The target is a thioredoxin-like fold domain-containing protein from a Clostridia bacterium: MTKKVLIEMFTLDSAGCAPCTYAKEAVENARDEIDGEIEIVEHKIKDKAAVKLMRERGVSKIPTICINGDIVYESIIPPEDELIAEIKKRLEA

The starting design is a 70-residue minibinder: NNESRMIQARVRRIMADAYREAERIRSRRDLIELFDRGMDEILAVMGDDKGAQMLLLEFIKYFIKELAKL

Predicted starting complex, target first:
């Protein structure tokens, strides 16, 4: 039985951040390729709750992708195959 | 345009005031409180201005970096 994976993205408003759009697409594409329970949450920095999480997680770059609370990618959109591997590793852990 | 420049100028003043105050702070709690107040002030002014959103990001990065030192 596989475990649940939580993917959290820290972004600007999509209209103002093309790299944020690319990160969202990469995460959604990776989810579509994987059998498993995967939740995707977007934290936009206009929300003070999102900023509180950034502080707690040590996130200082946008976009940032966290998987199960760990910062995995900062200011970079990972290749899809690397992202898939990171997600599968956690689903199987 | 003129409205966007005025909004960004207001945000930059909020940032400058907060940065000056931050230089005197040695406590995580006090720095978090300053950060929180600055956030409220910026959010009250910025609206949907895209330049102001980039300034907000700069502000957040500054305080996260300063908090990491404490």
């Amino acid at each position: 039985m596989t475990k649940k994976v939580l993917i959290e993205m820290f972004t600007l408003d999509s209209a103002g951040c093309a790299p944020c759009t690319y990160a969202k697409e990469a995460v959604e594409n990776a989810r579509d390729e994987i059998d498993g329970e995967i939740e995707i949450v977007e934290h936009k920095i206009k929300d003070k709750a999102a900023v509180k999480l950034m502080r707690e997680r040590g996130v200082s770059k946008i976009p940032t992708i966290c998987i199960n609370g760990d910062i995995v990618y900062e200011s970079i959109i990972p290749p899809e195959d690397e992202l898939i591997a990171e997600i599968k590793k956690r689903l199987e852990a | 345009n003129n409205e966007s420049r005025m909004i960004q100028a207001r945000v930059r003043r909020i940032m400058a005031d907060a940065y000056r105050e931050a230089e005197r702070i040695r406590s995580r709690r006090d720095l978090i409180e300053l950060f929180d107040r600055g956030m409220d002030e910026i959010l009250a002014v910025m609206g949907d201005d895209k330049g102001a959103q980039m300034l907000l990001l700069e502000f957040i990065k500054y305080f996260i970096k300063e908090l990491a030192k404490l």

The site combines target helix residues G16, K48, V51, M54 and R55 with loop residues L12, D13, I45, K46 and the stretch from G58 to I62. The binder meets it with its second and third helices and the loop between them. All structures here are computed, and every change in binding reflects how a structure prediction model rates the interface, with nothing measured. Mutations are always in the binder, and each mutant is built on and compared with the current lead, which is initially the starting design.

D36A is predicted to diminish binding sharply. In helix 2, D36 forms a salt bridge with target K48, and with alanine there the model cannot place the binder reliably. Losing the charge pair is a plausible cause.

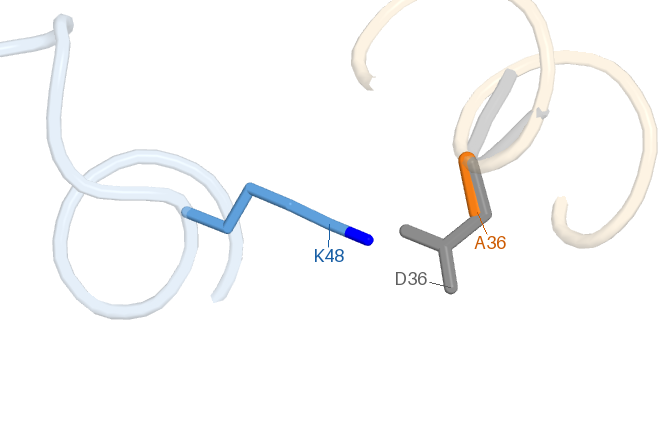
D36A near target K48, with the mutant overlaid on the earlier pose; close-ups show old side chains in gray, new ones in orange and target residues in blue. Each close-up shows one of several predicted models, with close polar atoms joined by dashes; the text counts only contacts that most of the models share.

D48E scores about level with the current lead, which stays. The loop aspartate pairs with target K46, whereas the longer glutamate finds no lasting partner, and binder M54 also loses touch with target L12. This salt bridge appears dispensable.

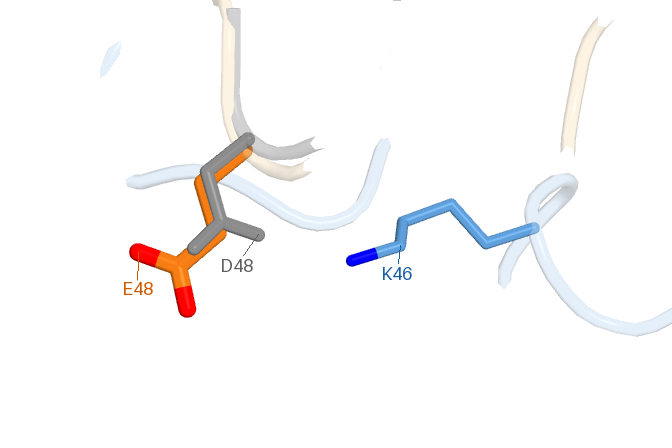
D48E and target K46.

With D40G, predicted affinity decreases steeply. D40 is the other helix 2 acid paired with target K48, and the mutant's binding mode is uncertain. Glycine removes the charge and also tends to loosen helices, so either effect could be responsible.

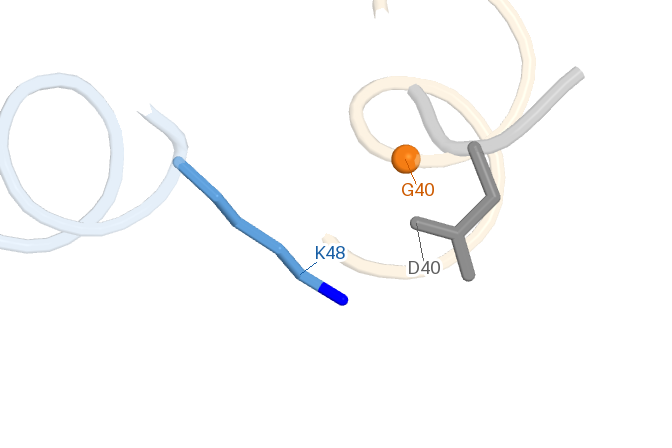
D40G and target K48.

The combination of D36Q, M46L and I60F scores far below the current lead. It neutralizes a partner of target K48, alters the methionine lying against target K46, and puts a ring where helix 3 meets target I45, V51 and M54. Phenylalanine may crowd that hydrophobic patch, but no dependable arrangement emerges, and the three effects cannot be separated.

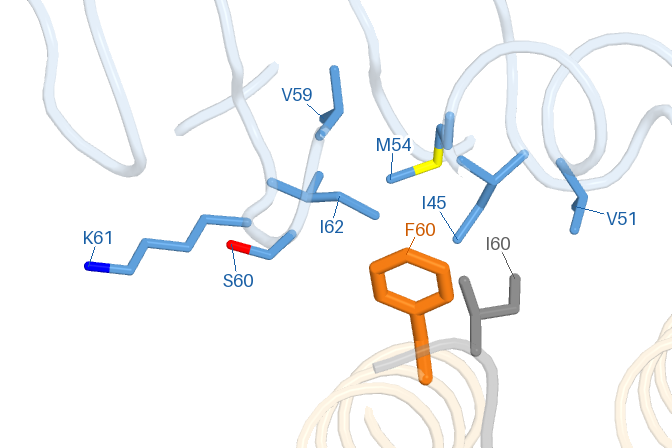
I60F among target I45, V51, M54 and V59 through I62.

Together, L43I, D48R and L56I are predicted to diminish binding, and leave the docking in doubt. Originally L43 rests on target K46 and K48, D48 pairs with target K46, and L56 touches target I45. Arginine could repel the lysine, while isoleucine branches closer to the backbone than leucine and may fit less well.

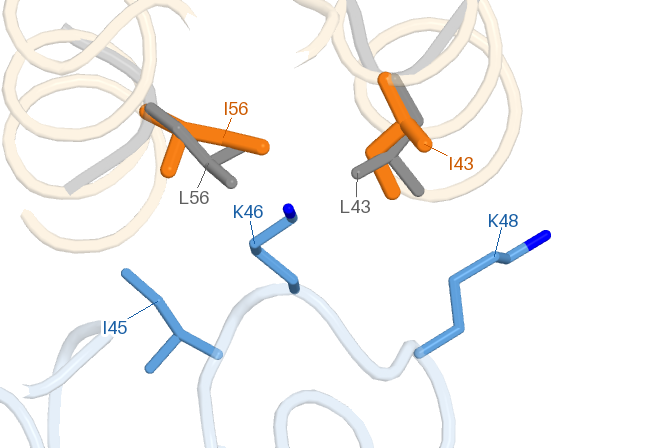
L43I and L56I by target I45, K46 and K48, with the mutant overlaid on the earlier pose.

Predicted affinity also decreases with M46Y, D48T and L56V. Both M46 and D48 contact target K46, so this mutant adds bulk and removes a charge beside that lysine, while shortening the side chain that reaches target I45. Without a trustworthy model of the complex, no single mutation can be blamed.

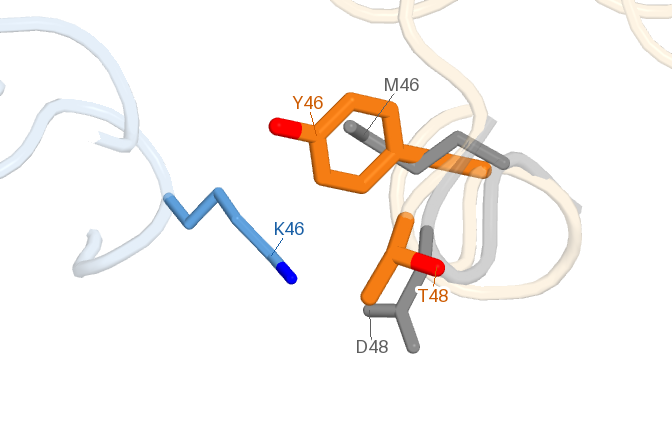
M46Y and D48T by target K46, with the mutant overlaid on the earlier pose.

Q53H leaves predicted binding essentially unchanged. The helix 3 glutamine only grazes target L12, D13, I45 and K46, while histidine settles against L12 and K46. In exchange, binder L43 loses target K48, binder D48 loses its salt bridge, and binder M54 loses target L12. The gains and losses may cancel, and the mutation is not kept.

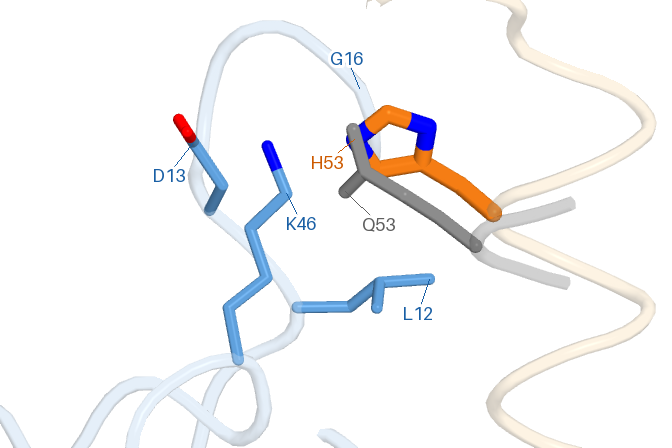
Q53H with target L12, D13, G16 and K46.

L67F scores below the current lead. Near the end of helix 3, leucine lies against target R55, whose long side chain offers some nonpolar surface. A rigid ring may suit that spot less well, although the mutant's placement is too uncertain to show how.

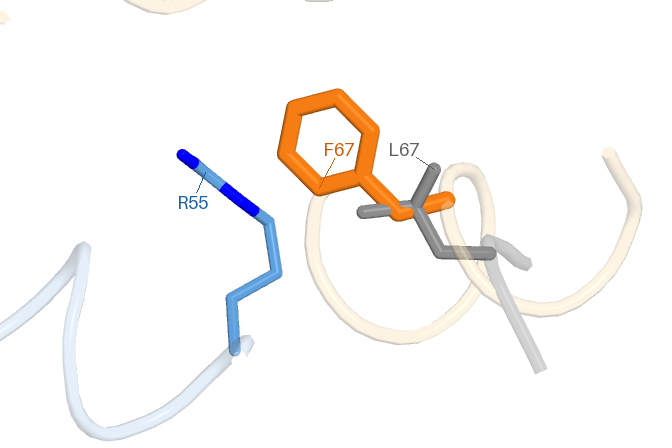
L67F and target R55.

A mutant carrying F35V, L43K and K50N is predicted to diminish binding. It shrinks the side chain on target V51, brings a positive charge next to target K46 and K48, and shortens the residue touching target A15. Lost hydrophobic contact and charge repulsion are both reasonable suspects, but the model settles on no clear binding mode.

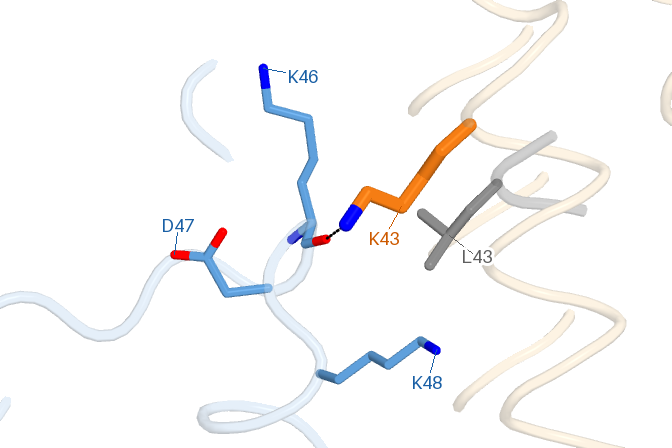
L43K near target K46, D47 and K48.

K50I is predicted to boost binding and becomes the current lead. At the start of helix 3, lysine touches target A15, while isoleucine covers both A15 and G16. An uncharged side chain may sit more comfortably by these small residues. The surroundings also shift: binder Q53 gains a hydrogen bond to the backbone of target D13, and binder I64 reaches target R55. Less favorably, binder D48 approaches the like-charged D13, and binder M54 and L57 lose target L12.

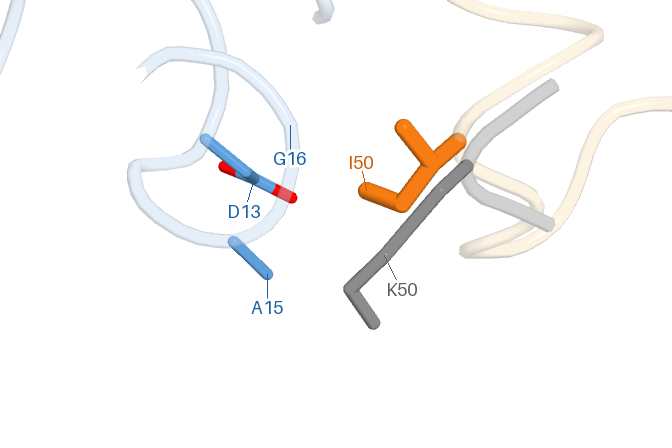
K50I with target D13, A15 and G16.

Predicted affinity increases again with E66R, which joins K50I in the current lead. Neither glutamate nor arginine at this helix 3 position holds a contact with the target, so the contacts do not explain the gain.

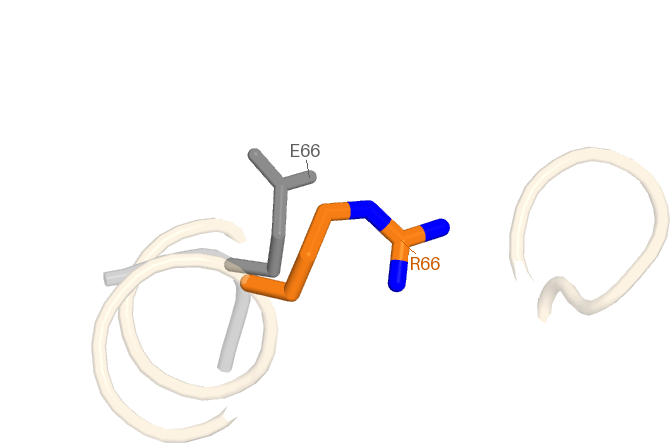
E66R, with no target residue close enough to be drawn.

D36N, M46I and I50L together score below the current lead. The binder docks differently: residue 36 leaves target K48 to touch target K61 and hydrogen bond to the backbone of target I62. Residue 46 moves from target K46 to R55, and residue 50 loses target A15 and G16. As in the earlier D36 mutants, removing the acid accompanies a drop, though here two other mutations could contribute.

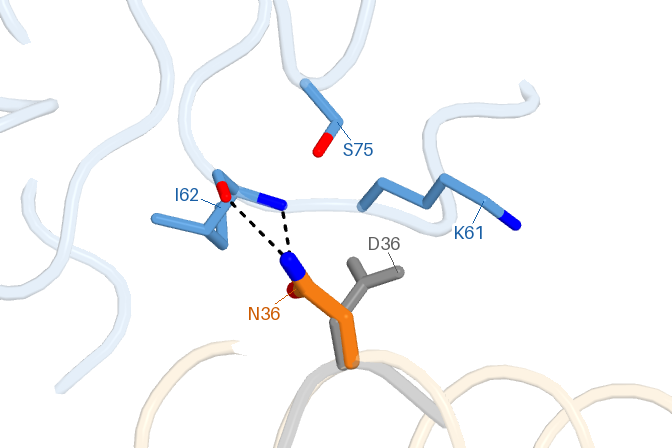
D36N with target K61, I62 and S75, with the old binder overlaid on the new pose.

The trio A9S, I32E and M39A is predicted to boost binding greatly, and all three enter the current lead. Residue 9, in helix 1, has no persistent target contact before or after. In helix 2, E32 turns a nonpolar contact with target R55 into a salt bridge, and A39 only brushes target V51, which methionine had pressed against.

Helix 3 adds contacts, from Q53 to target I45, L57 to target S60 and I60 to target M54. Meanwhile binder D36 loses its bridge to target K48, binder I50 leaves target A15, and binder Q53 no longer rests against target D13. The new charge pair and the room freed at position 39 may let the helices seat better, but none of the mutations is tested alone.

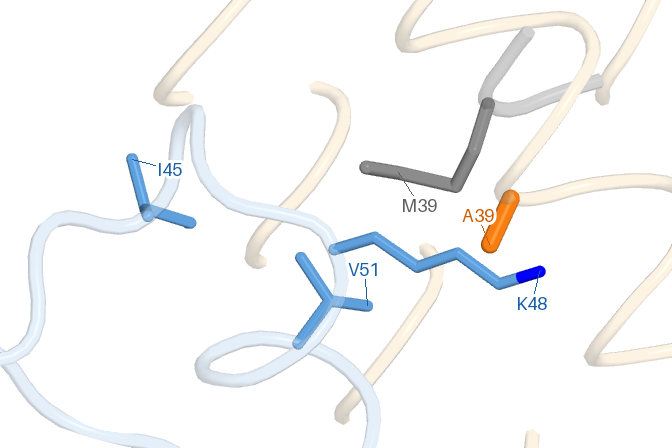
M39A with target I45, K48 and V51.

With L56F, I60Q and I64T, predicted affinity decreases dramatically, and the binder has no well-defined placement. These helix 3 positions form a hydrophobic stripe, with L56 on target I45, I60 on target I45, V51 and M54, and I64 on target R55, G58 and S60. Enlarging one and making two polar probably spoils the fit.

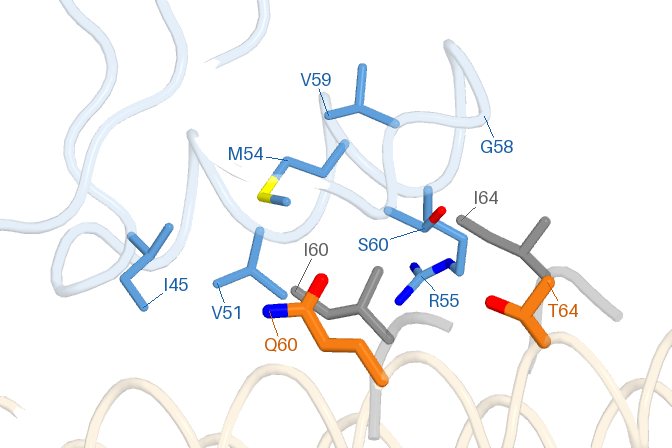
I60Q and I64T with target I45, V51, M54, R55 and G58 through S60.

A39I scores far below the current lead. Isoleucine makes fuller contact with target V51 than alanine does, but binder F35 loses V51, binder E32 loses its bridge to target R55, and binder Q53 loses target I45. The branched side chain seems to act as a wedge, making its own contact at the expense of others.

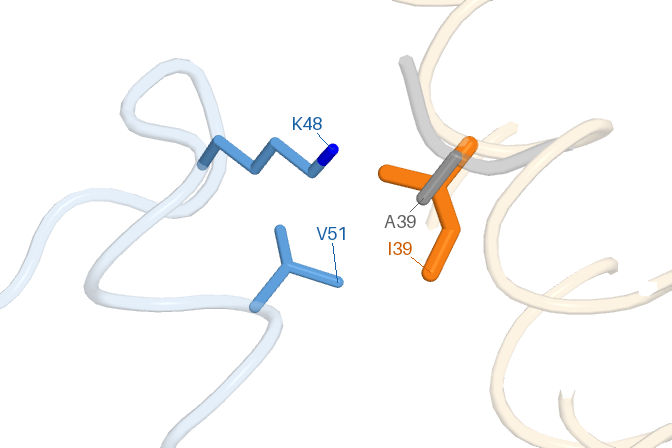
A39I with target K48 and V51.

I50V makes little difference to predicted binding and is not carried forward. The smaller valine gives up the contact with target G16, while binder E32 lies more closely along target R55. Touching G16 therefore seems optional, and may not be why K50I helped.

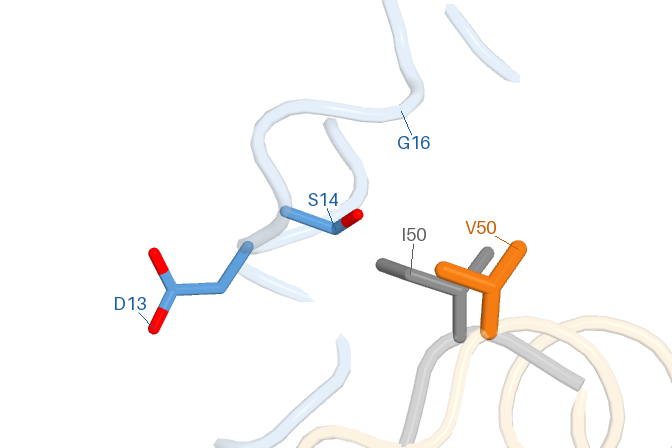
I50V with target D13, S14 and G16.

K61N scores on a par with the current lead, which again stays. Lysine and asparagine both touch target S60 from helix 3, though binder L57 loses target I45 in the mutant. This contact apparently does not need a positive charge.

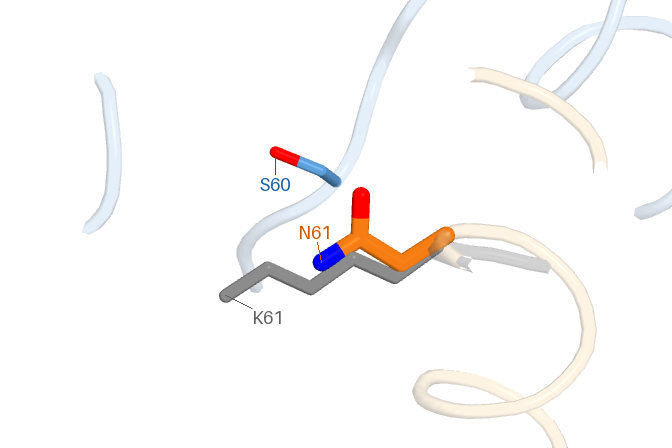
K61N and target S60.

The best design overall carries A9S, I32E, M39A, K50I and E66R. It scores far above the starting design, and its interface is predicted with confidence: NNESRMIQSRVRRIMADAYREAERIRSRRDLEELFDRGADEILAVMGDDIGAQMLLLEFIKYFIKRLAKL

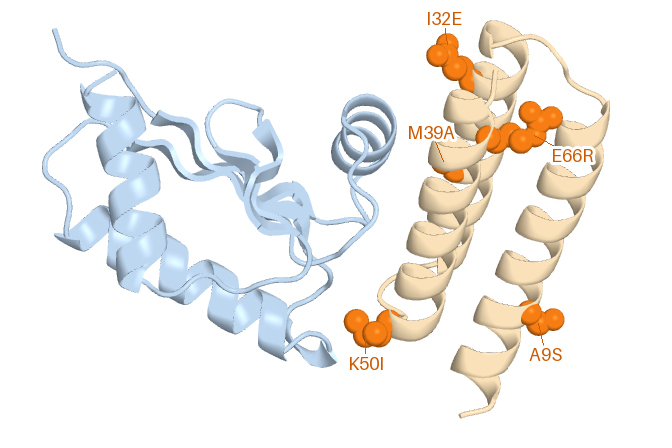
The final complex, with the target in pale blue, the binder in pale orange and side chains that differ from the start as orange spheres.

For this target, the predictions favor a hydrophobic core bordered by acids. Binder L56, L57 and I60 cover target I45, with I60 also reaching target V51 and M54. Binder F35 and L43 flank target V51, M46 lies on target K46, and I64 and L67 rest along target R55. The evidence for keeping these nonpolar side chains comes mostly from combined mutations, with only L67 tested alone.

Around that core, the favored acids are D40 facing target K48 and E32 facing target R55. D36 is also worth keeping, since every mutant replacing it scores lower, even though its bridge is absent from the final model. Alanine is favored at binder position 39, isoleucine or valine at 50, and arginine at 66 for reasons the contacts leave open. Positions 48, 53 and 61 each tolerate the single substitution tried, though the final design retains Q53 and its hydrogen bond to the backbone of target D13.

The predictions argue against removing the acids at 36 and 40, or placing isoleucine at 39 or phenylalanine at 67. More tentatively, they discourage positive charges beside target K46 and K48, and polar or aromatic replacements in the hydrophobic stripe of helix 3.